The site on this RelE/StbE family addiction module toxin posed a problem of mixed chemistry. It combined the edge of a β-strand, bearing L4, I5 and W6, with a helical surface where hydrophobic L14, V18 and L25 lay among charged R11, K15, K19 and E29. A binder had to cover the nonpolar patches without stranding the charges beside them. Every structure and outcome below came from computation, and none was confirmed by experiment.

Target sequence: MRRLIWAKAFRRALKRIVKQRPDILPKVEKALRLLAEDPFHPELHSHKLKGQLERMWACSIDYDNRILFMFLKNPDSGADDVLLVSMGTHQEVY

Starting nanobody: QVQLVESGGGSVQPGGSLRLSCVVSGYTGDIYLAGWFRQVPGKGLEWVSGILGDASATYYADSVKGRFTISQDNAKNTVYLQMNSLKPEDTAMYYCAANPEPPGGGRTQYYWGKGTQVTVSS

Residues are numbered sequentially along each chain, not by an antibody scheme. In the starting model, the nanobody's CDR3 ran along the target strand, with T108 and Y110 making backbone hydrogen bonds to target W6 and L4. CDR1 lay against target W6, CDR2 reached target V18, and framework residues F37, L45, W47 and W112 covered the region around target E29 and R33. Each variant was made from the running best and compared with it. All mutations were in the binder.

The first variant combined A34Y in CDR1 with T108V in CDR3, and predicted affinity decreased. A34 had only grazed target E29, while T108 had lain against target W6. The variant could not be placed reliably on the target, so neither the added bulk at 34 nor the lost hydroxyl at 108 could be singled out. The starting design remained the running best.

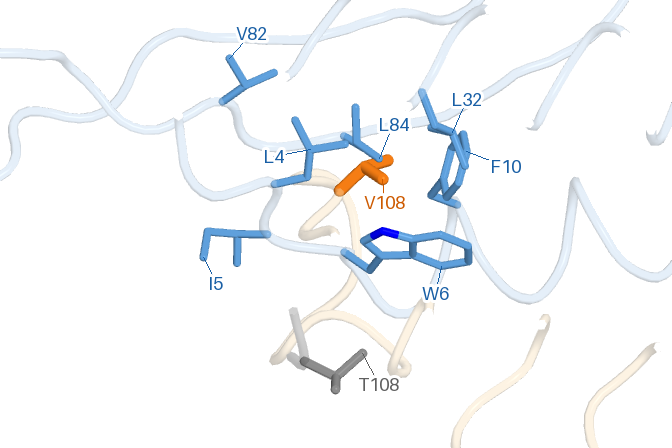
T108V overlaid on the earlier pose near target L4, I5 and W6, with the old side chain gray, the new one orange and target residues blue. The close-ups each come from a single predicted structure, whose polar contacts are dashed; some don't hold up in repeat predictions, and the text doesn't count them.

With Y32F in CDR1, the modelled interaction got stronger. The tyrosine had contacted target W6 and R11 and hydrogen-bonded to the R11 backbone. Phenylalanine gave up that bond but kept both neighbors and added target L14 and K15, although binder T108 lost its packing against W6. A ring without a hydroxyl probably fitted better among the leucine and the aliphatic stems of the basic residues. This variant became the running best.

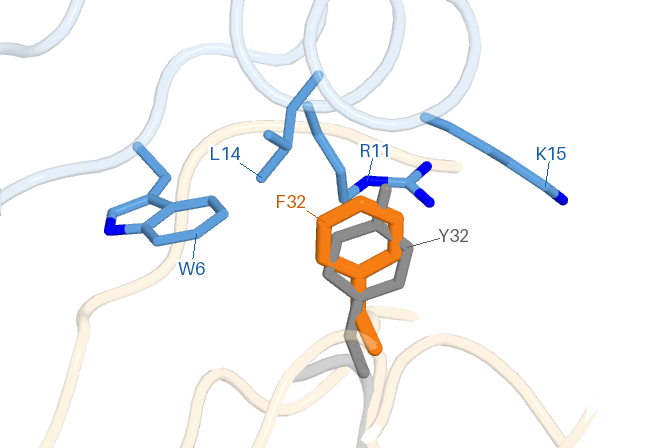
Y32F with target W6, R11, L14 and K15.

Pairing G50P in CDR2 with T108P gave what was expected to be a much weaker binder, and no dependable pose emerged. Proline lacks the amide hydrogen used in strand pairing, which could have disrupted the backbone link from 108 to target W6. It would also have constrained position 50, where glycine had been at the fringe of target L25 and E29. Either mutation could have been responsible.

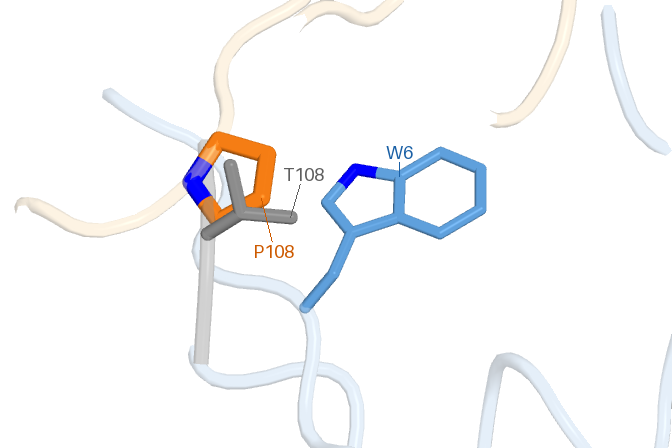
T108P beside target W6.

F32A sharply decreased predicted affinity. It removed the ring that had spanned target W6, R11, L14 and K15, and the binding geometry became uncertain. A methyl group was presumably too small to fill that space.

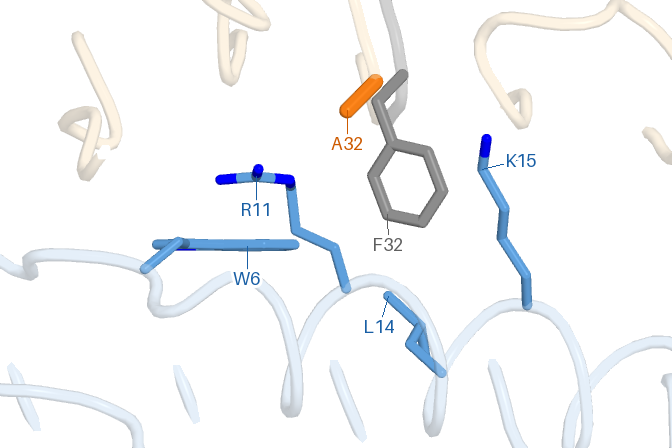
F32A among target W6, R11, L14 and K15.

The F32L variant was expected to be a weaker binder. Leucine still touched target W6, R11 and K15 but no longer reached L14, and a new salt bridge from binder E101 to target K15 did not compensate. Hydrophobicity alone seemed insufficient without the reach and flat face of the phenyl ring.

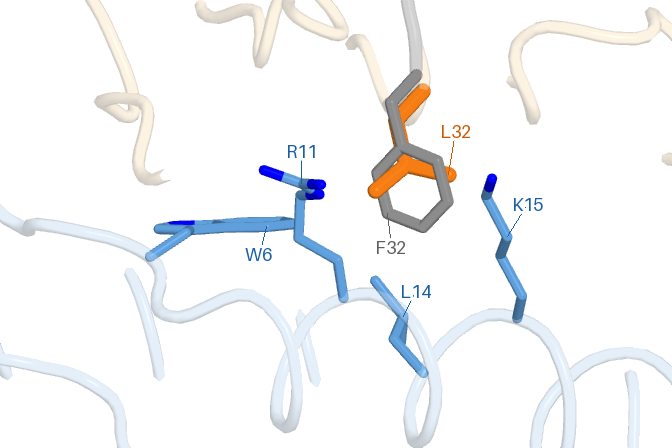
F32L with target W6, R11, L14 and K15.

In CDR2, L52T weakened the modelled interaction. Leucine had rested against target V18, a simple pairing of nonpolar side chains. The shorter, more polar threonine probably covered the valine less well, though the variant's placement was too uncertain to confirm this.

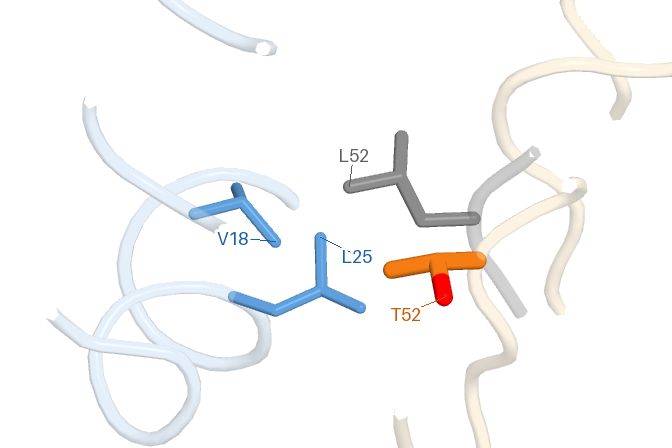
L52T near target V18 and L25.

N99D in CDR3 left predicted affinity essentially unchanged. Aspartate retained the asparagine's contact with target W6 and formed a salt bridge with target R11, while the backbone of binder P100 gained a hydrogen bond to the same arginine. The cost of stripping water from the charges may have offset these gains. The mutation was not kept.

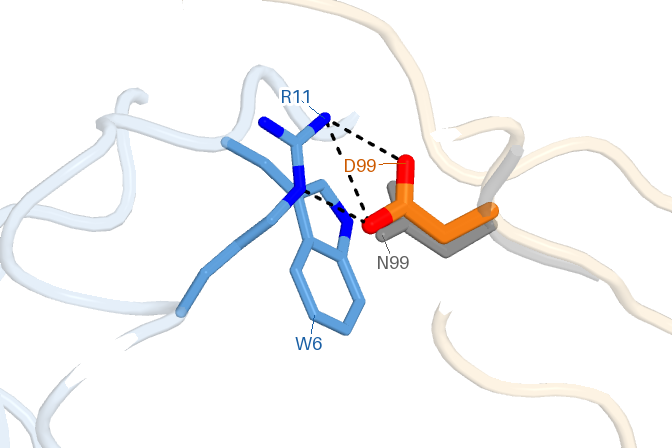
N99D with target W6 and R11.

When F32W was tried, the modelled interaction got weaker. Tryptophan contacted target W6, L14 and K15 but lost R11, and the salt bridge from binder E101 to target K15 again appeared without rescuing the result. The larger ring apparently could not sit as phenylalanine had, suggesting that shape mattered more than surface area.

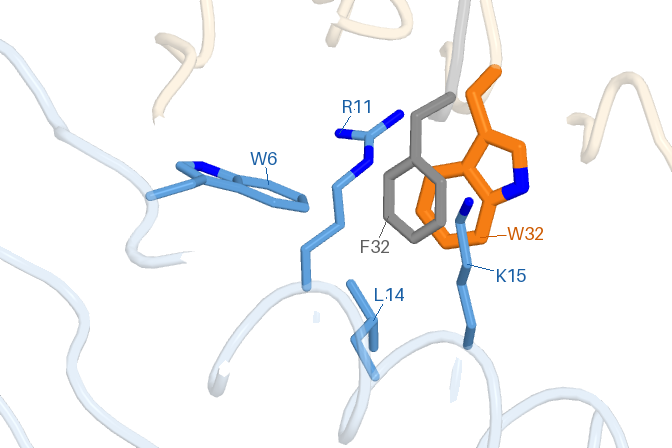
F32W among target W6, R11, L14 and K15.

G104R in CDR3 made no appreciable difference to predicted affinity. Glycine had only brushed target K8, and arginine found no lasting partner. The position probably faced mostly solvent, and the running best kept its glycine.

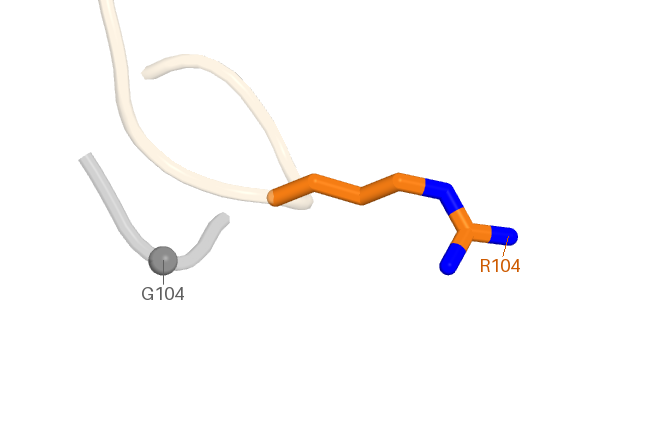
G104R, with the old binder overlaid on the new pose and no target residue close enough to draw.

With F32Q, predicted affinity decreased. A flexible, polar amide replaced the ring that had lain against target W6, R11, L14 and K15, and the complex could not be modelled with confidence. The result was consistent with a pocket that preferred a nonpolar occupant despite its charged rim.

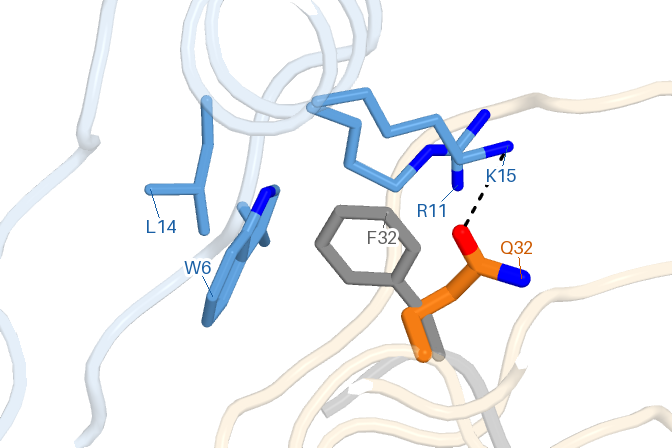
F32Q with target W6, R11, L14 and K15.

G50L together with Y110R made the modelled interaction much weaker, leaving no reliable pose. Y110 had bonded to the backbone of target L4 and nestled against target L4, W6 and L32, a hydrophobic setting likely to disfavor a charge. Leucine at 50 may also have crowded target L25 and E29. The effects could not be separated.

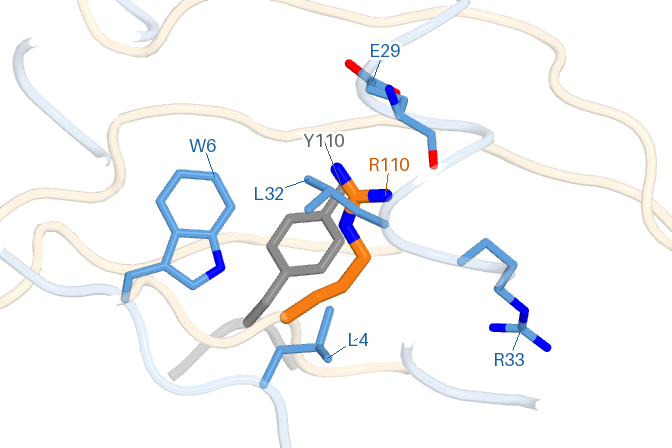
Y110R overlaid on the earlier pose, with target L4, W6, E29, L32 and R33.

A variant carrying F32L and L52I was expected to be a weaker binder. Isoleucine kept target V18 and additionally reached target L25. Leucine at 32 behaved as it had alone, losing target L14 while binder E101 paired with target K15. F32L could therefore account for the decline, and any benefit from L52I was too small to overcome it.

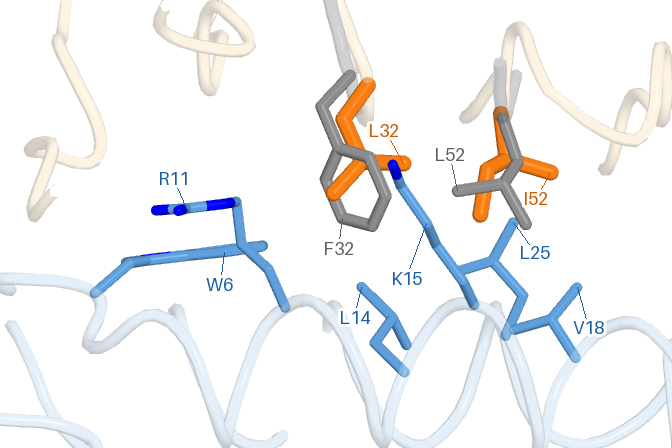
F32L and L52I with target W6, R11, L14, K15, V18 and L25.

Q109Y in CDR3 increased predicted affinity. Glutamine had contacted only target I5, whereas tyrosine lay against both I5 and R3 and hydrogen-bonded to R3. Binder N99 and the P100 backbone also gained hydrogen bonds to target R11. The ring probably suited this face of the strand because it could cover an isoleucine and an arginine stem while still offering a polar tip. The new running best carried Y32F and Q109Y.

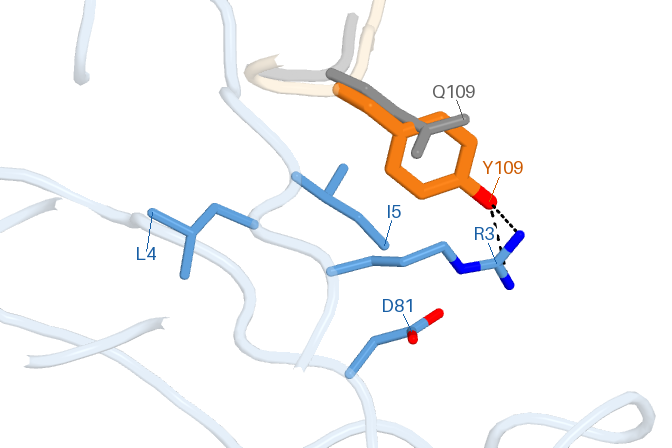
Q109Y with target R3, L4, I5 and D81.

P100V in CDR3 was expected to give a much weaker binder. The proline's backbone had hydrogen-bonded to target R11, and with valine the nanobody had no well-defined position on the target. Valine has the same backbone carbonyl, so a loss of proline's conformational restraint on the loop was a plausible cause.

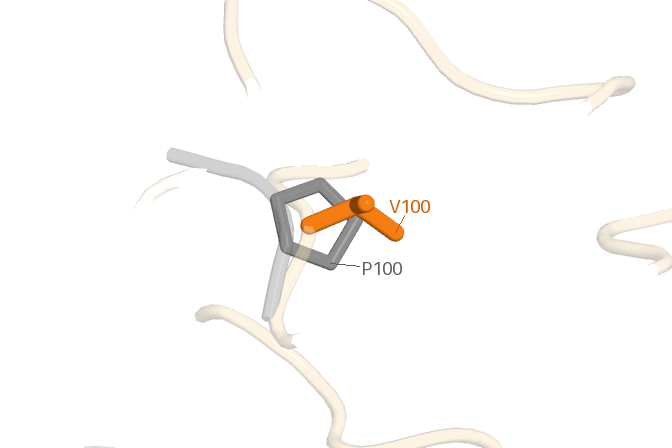
P100V, with no target residue close enough to draw.

With A57V in CDR2 and T108H in CDR3, predicted affinity increased greatly. Alanine had made no consistent contact, but valine reached target V18, K19 and P22. Histidine preserved threonine's backbone pairing with target W6 and its hydrogen bond to target R11, and added packing against both.

The surrounding interface shifted too. Binder G35 gained a backbone hydrogen bond to target E29, and binder F37 and L52 reached target K30 and K19, respectively. Binder L33 lost target L25, Y59 lost target V18, and N99 lost its bond to target R11. Better coverage of both helix and strand probably contributed, but neither mutation was tested alone. Both passed into the running best.

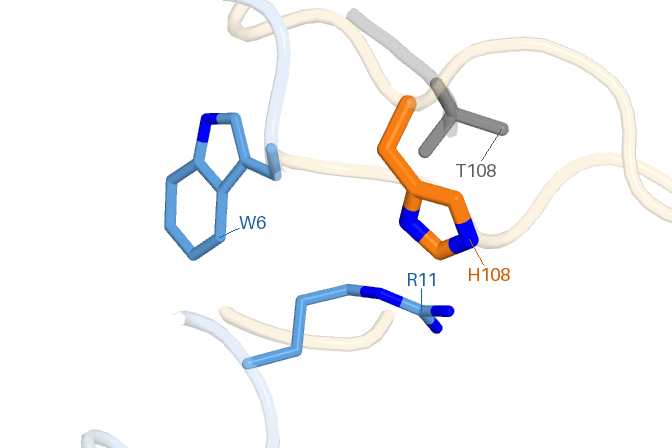
T108H with target W6 and R11.

Combining A34M with Y110W greatly weakened the modelled interaction. Methionine, like alanine, hardly met target E29, and tryptophan reproduced the tyrosine's contacts with target L4, W6 and L32. The losses lay elsewhere: binder G35 with target E29, F37 with target K30, and H108 packing with target W6. Extra bulk at either position may have nudged the nanobody out of its close fit.

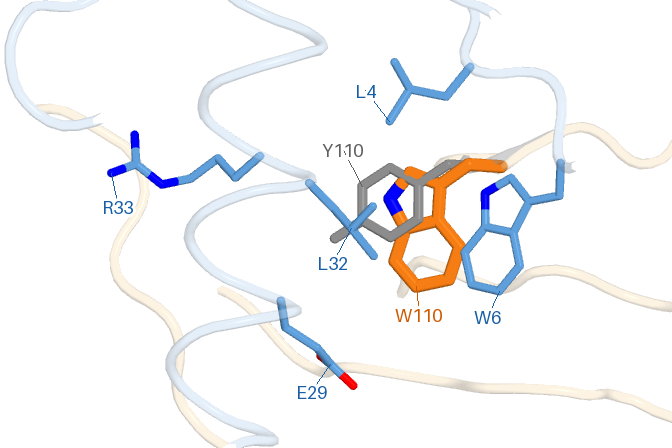
Y110W with target L4, W6, E29, L32 and R33.

For D54Q in CDR2, predicted affinity decreased steeply. Aspartate had formed salt bridges with target K15 and K19, while neutral glutamine engaged nothing consistently. Binder L52 and V57 also lost target K19, and binder W47 lost target L25. New contacts from binder L33 to target L25 and from E101 to target R11 did not make up for this. The negative charge appeared to hold CDR2 against the basic helix.

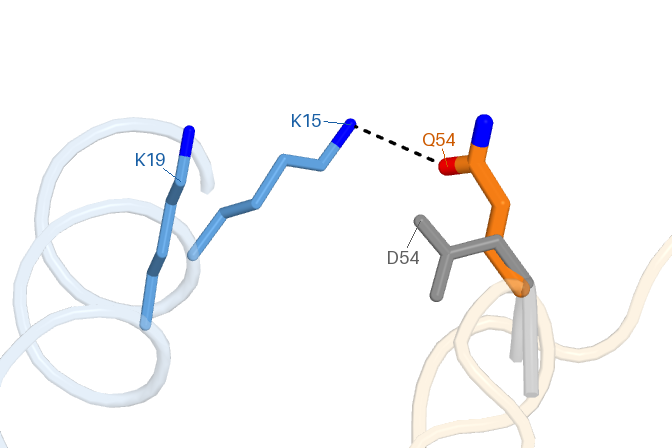
D54Q near target K15 and K19.

D30S in CDR1 with N99L left the modelled interaction about as strong as before. Neither residue at 30 engaged the target, and leucine at 99 touched target W6 as asparagine had. Binder F32 and L33 lost their contact with W6, and H108 lost its backbone bond to it, so the contacts did not explain the level outcome. Neither mutation was retained.

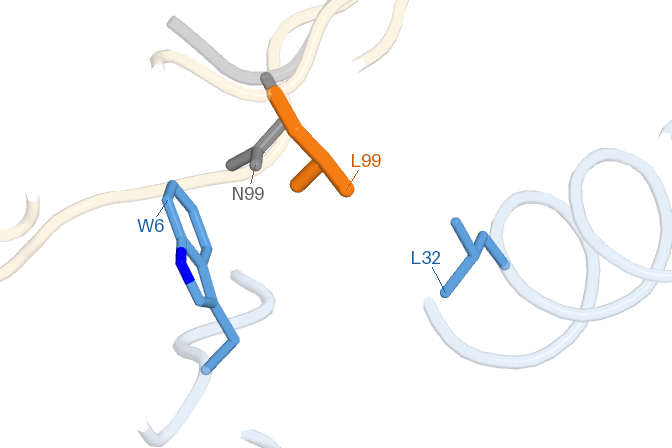
N99L with target W6 and L32.

P100V was tried again on the current running best, and the variant was expected to be a weaker binder. Neither proline nor valine now made persistent contact with the target. However, binder E101 lost its salt bridge with target R11, and binder G35 and F37 lost target E29 and K30, respectively. This again suggested that proline acted indirectly, by shaping CDR3.

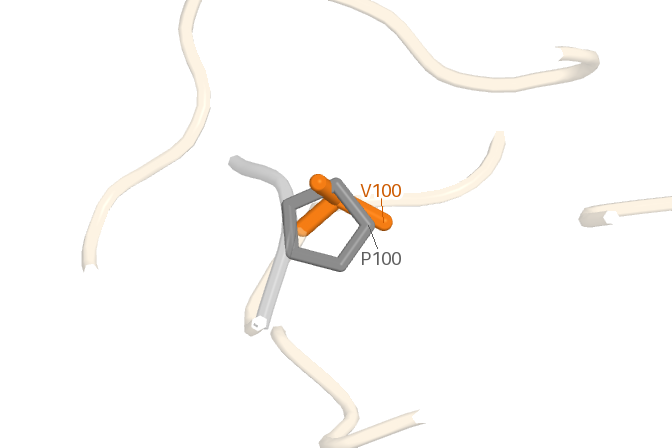
P100V in the later design, with no target residue near enough to show.

The best design overall carried Y32F, A57V, T108H and Q109Y. It was expected to be a much stronger binder than the starting nanobody, and its interface was predicted with confidence.

Final nanobody: QVQLVESGGGSVQPGGSLRLSCVVSGYTGDIFLAGWFRQVPGKGLEWVSGILGDASVTYYADSVKGRFTISQDNAKNTVYLQMNSLKPEDTAMYYCAANPEPPGGGRHYYYWGKGTQVTVSS

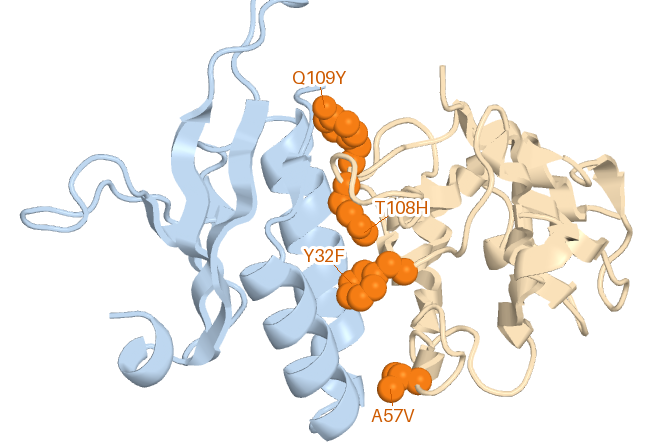
The final complex, with the target pale blue, the binder pale orange and side chains that differ from the start as orange spheres.

Taken together, the predictions favored a binder that engaged the target's strand and helices at once. Along the strand, they favored backbone pairing from binder 108 and 110 to target W6 and L4, with a tyrosine at 109 covering target R3 and I5. Tyrosine at 110 filled the space by target L4, W6 and L32. At binder 32, phenylalanine suited the pocket formed by target W6, R11, L14 and K15 better than any smaller, larger or more polar residue tried.

On the helical surface, the models favored a negative charge at binder 54 facing target K15 and K19, flanked by aliphatic side chains at 52 and 57 over target V18. Valine at 57 and histidine at 108 were supported only as a pair. Binder F37, W47 and Y59 covered the stretch from target P22 to K30 throughout the final model, though they were never varied.

The changes to avoid were neutralizing binder D54, replacing P100 with valine, and shortening L52 to a polar residue. Variants with larger residues at 34 or 50, valine or proline at 108, or replacements at 110 also fared poorly, but only in combinations that left the cause open. Adding charge at 99 or 104 brought no predicted gain, even where a salt bridge formed.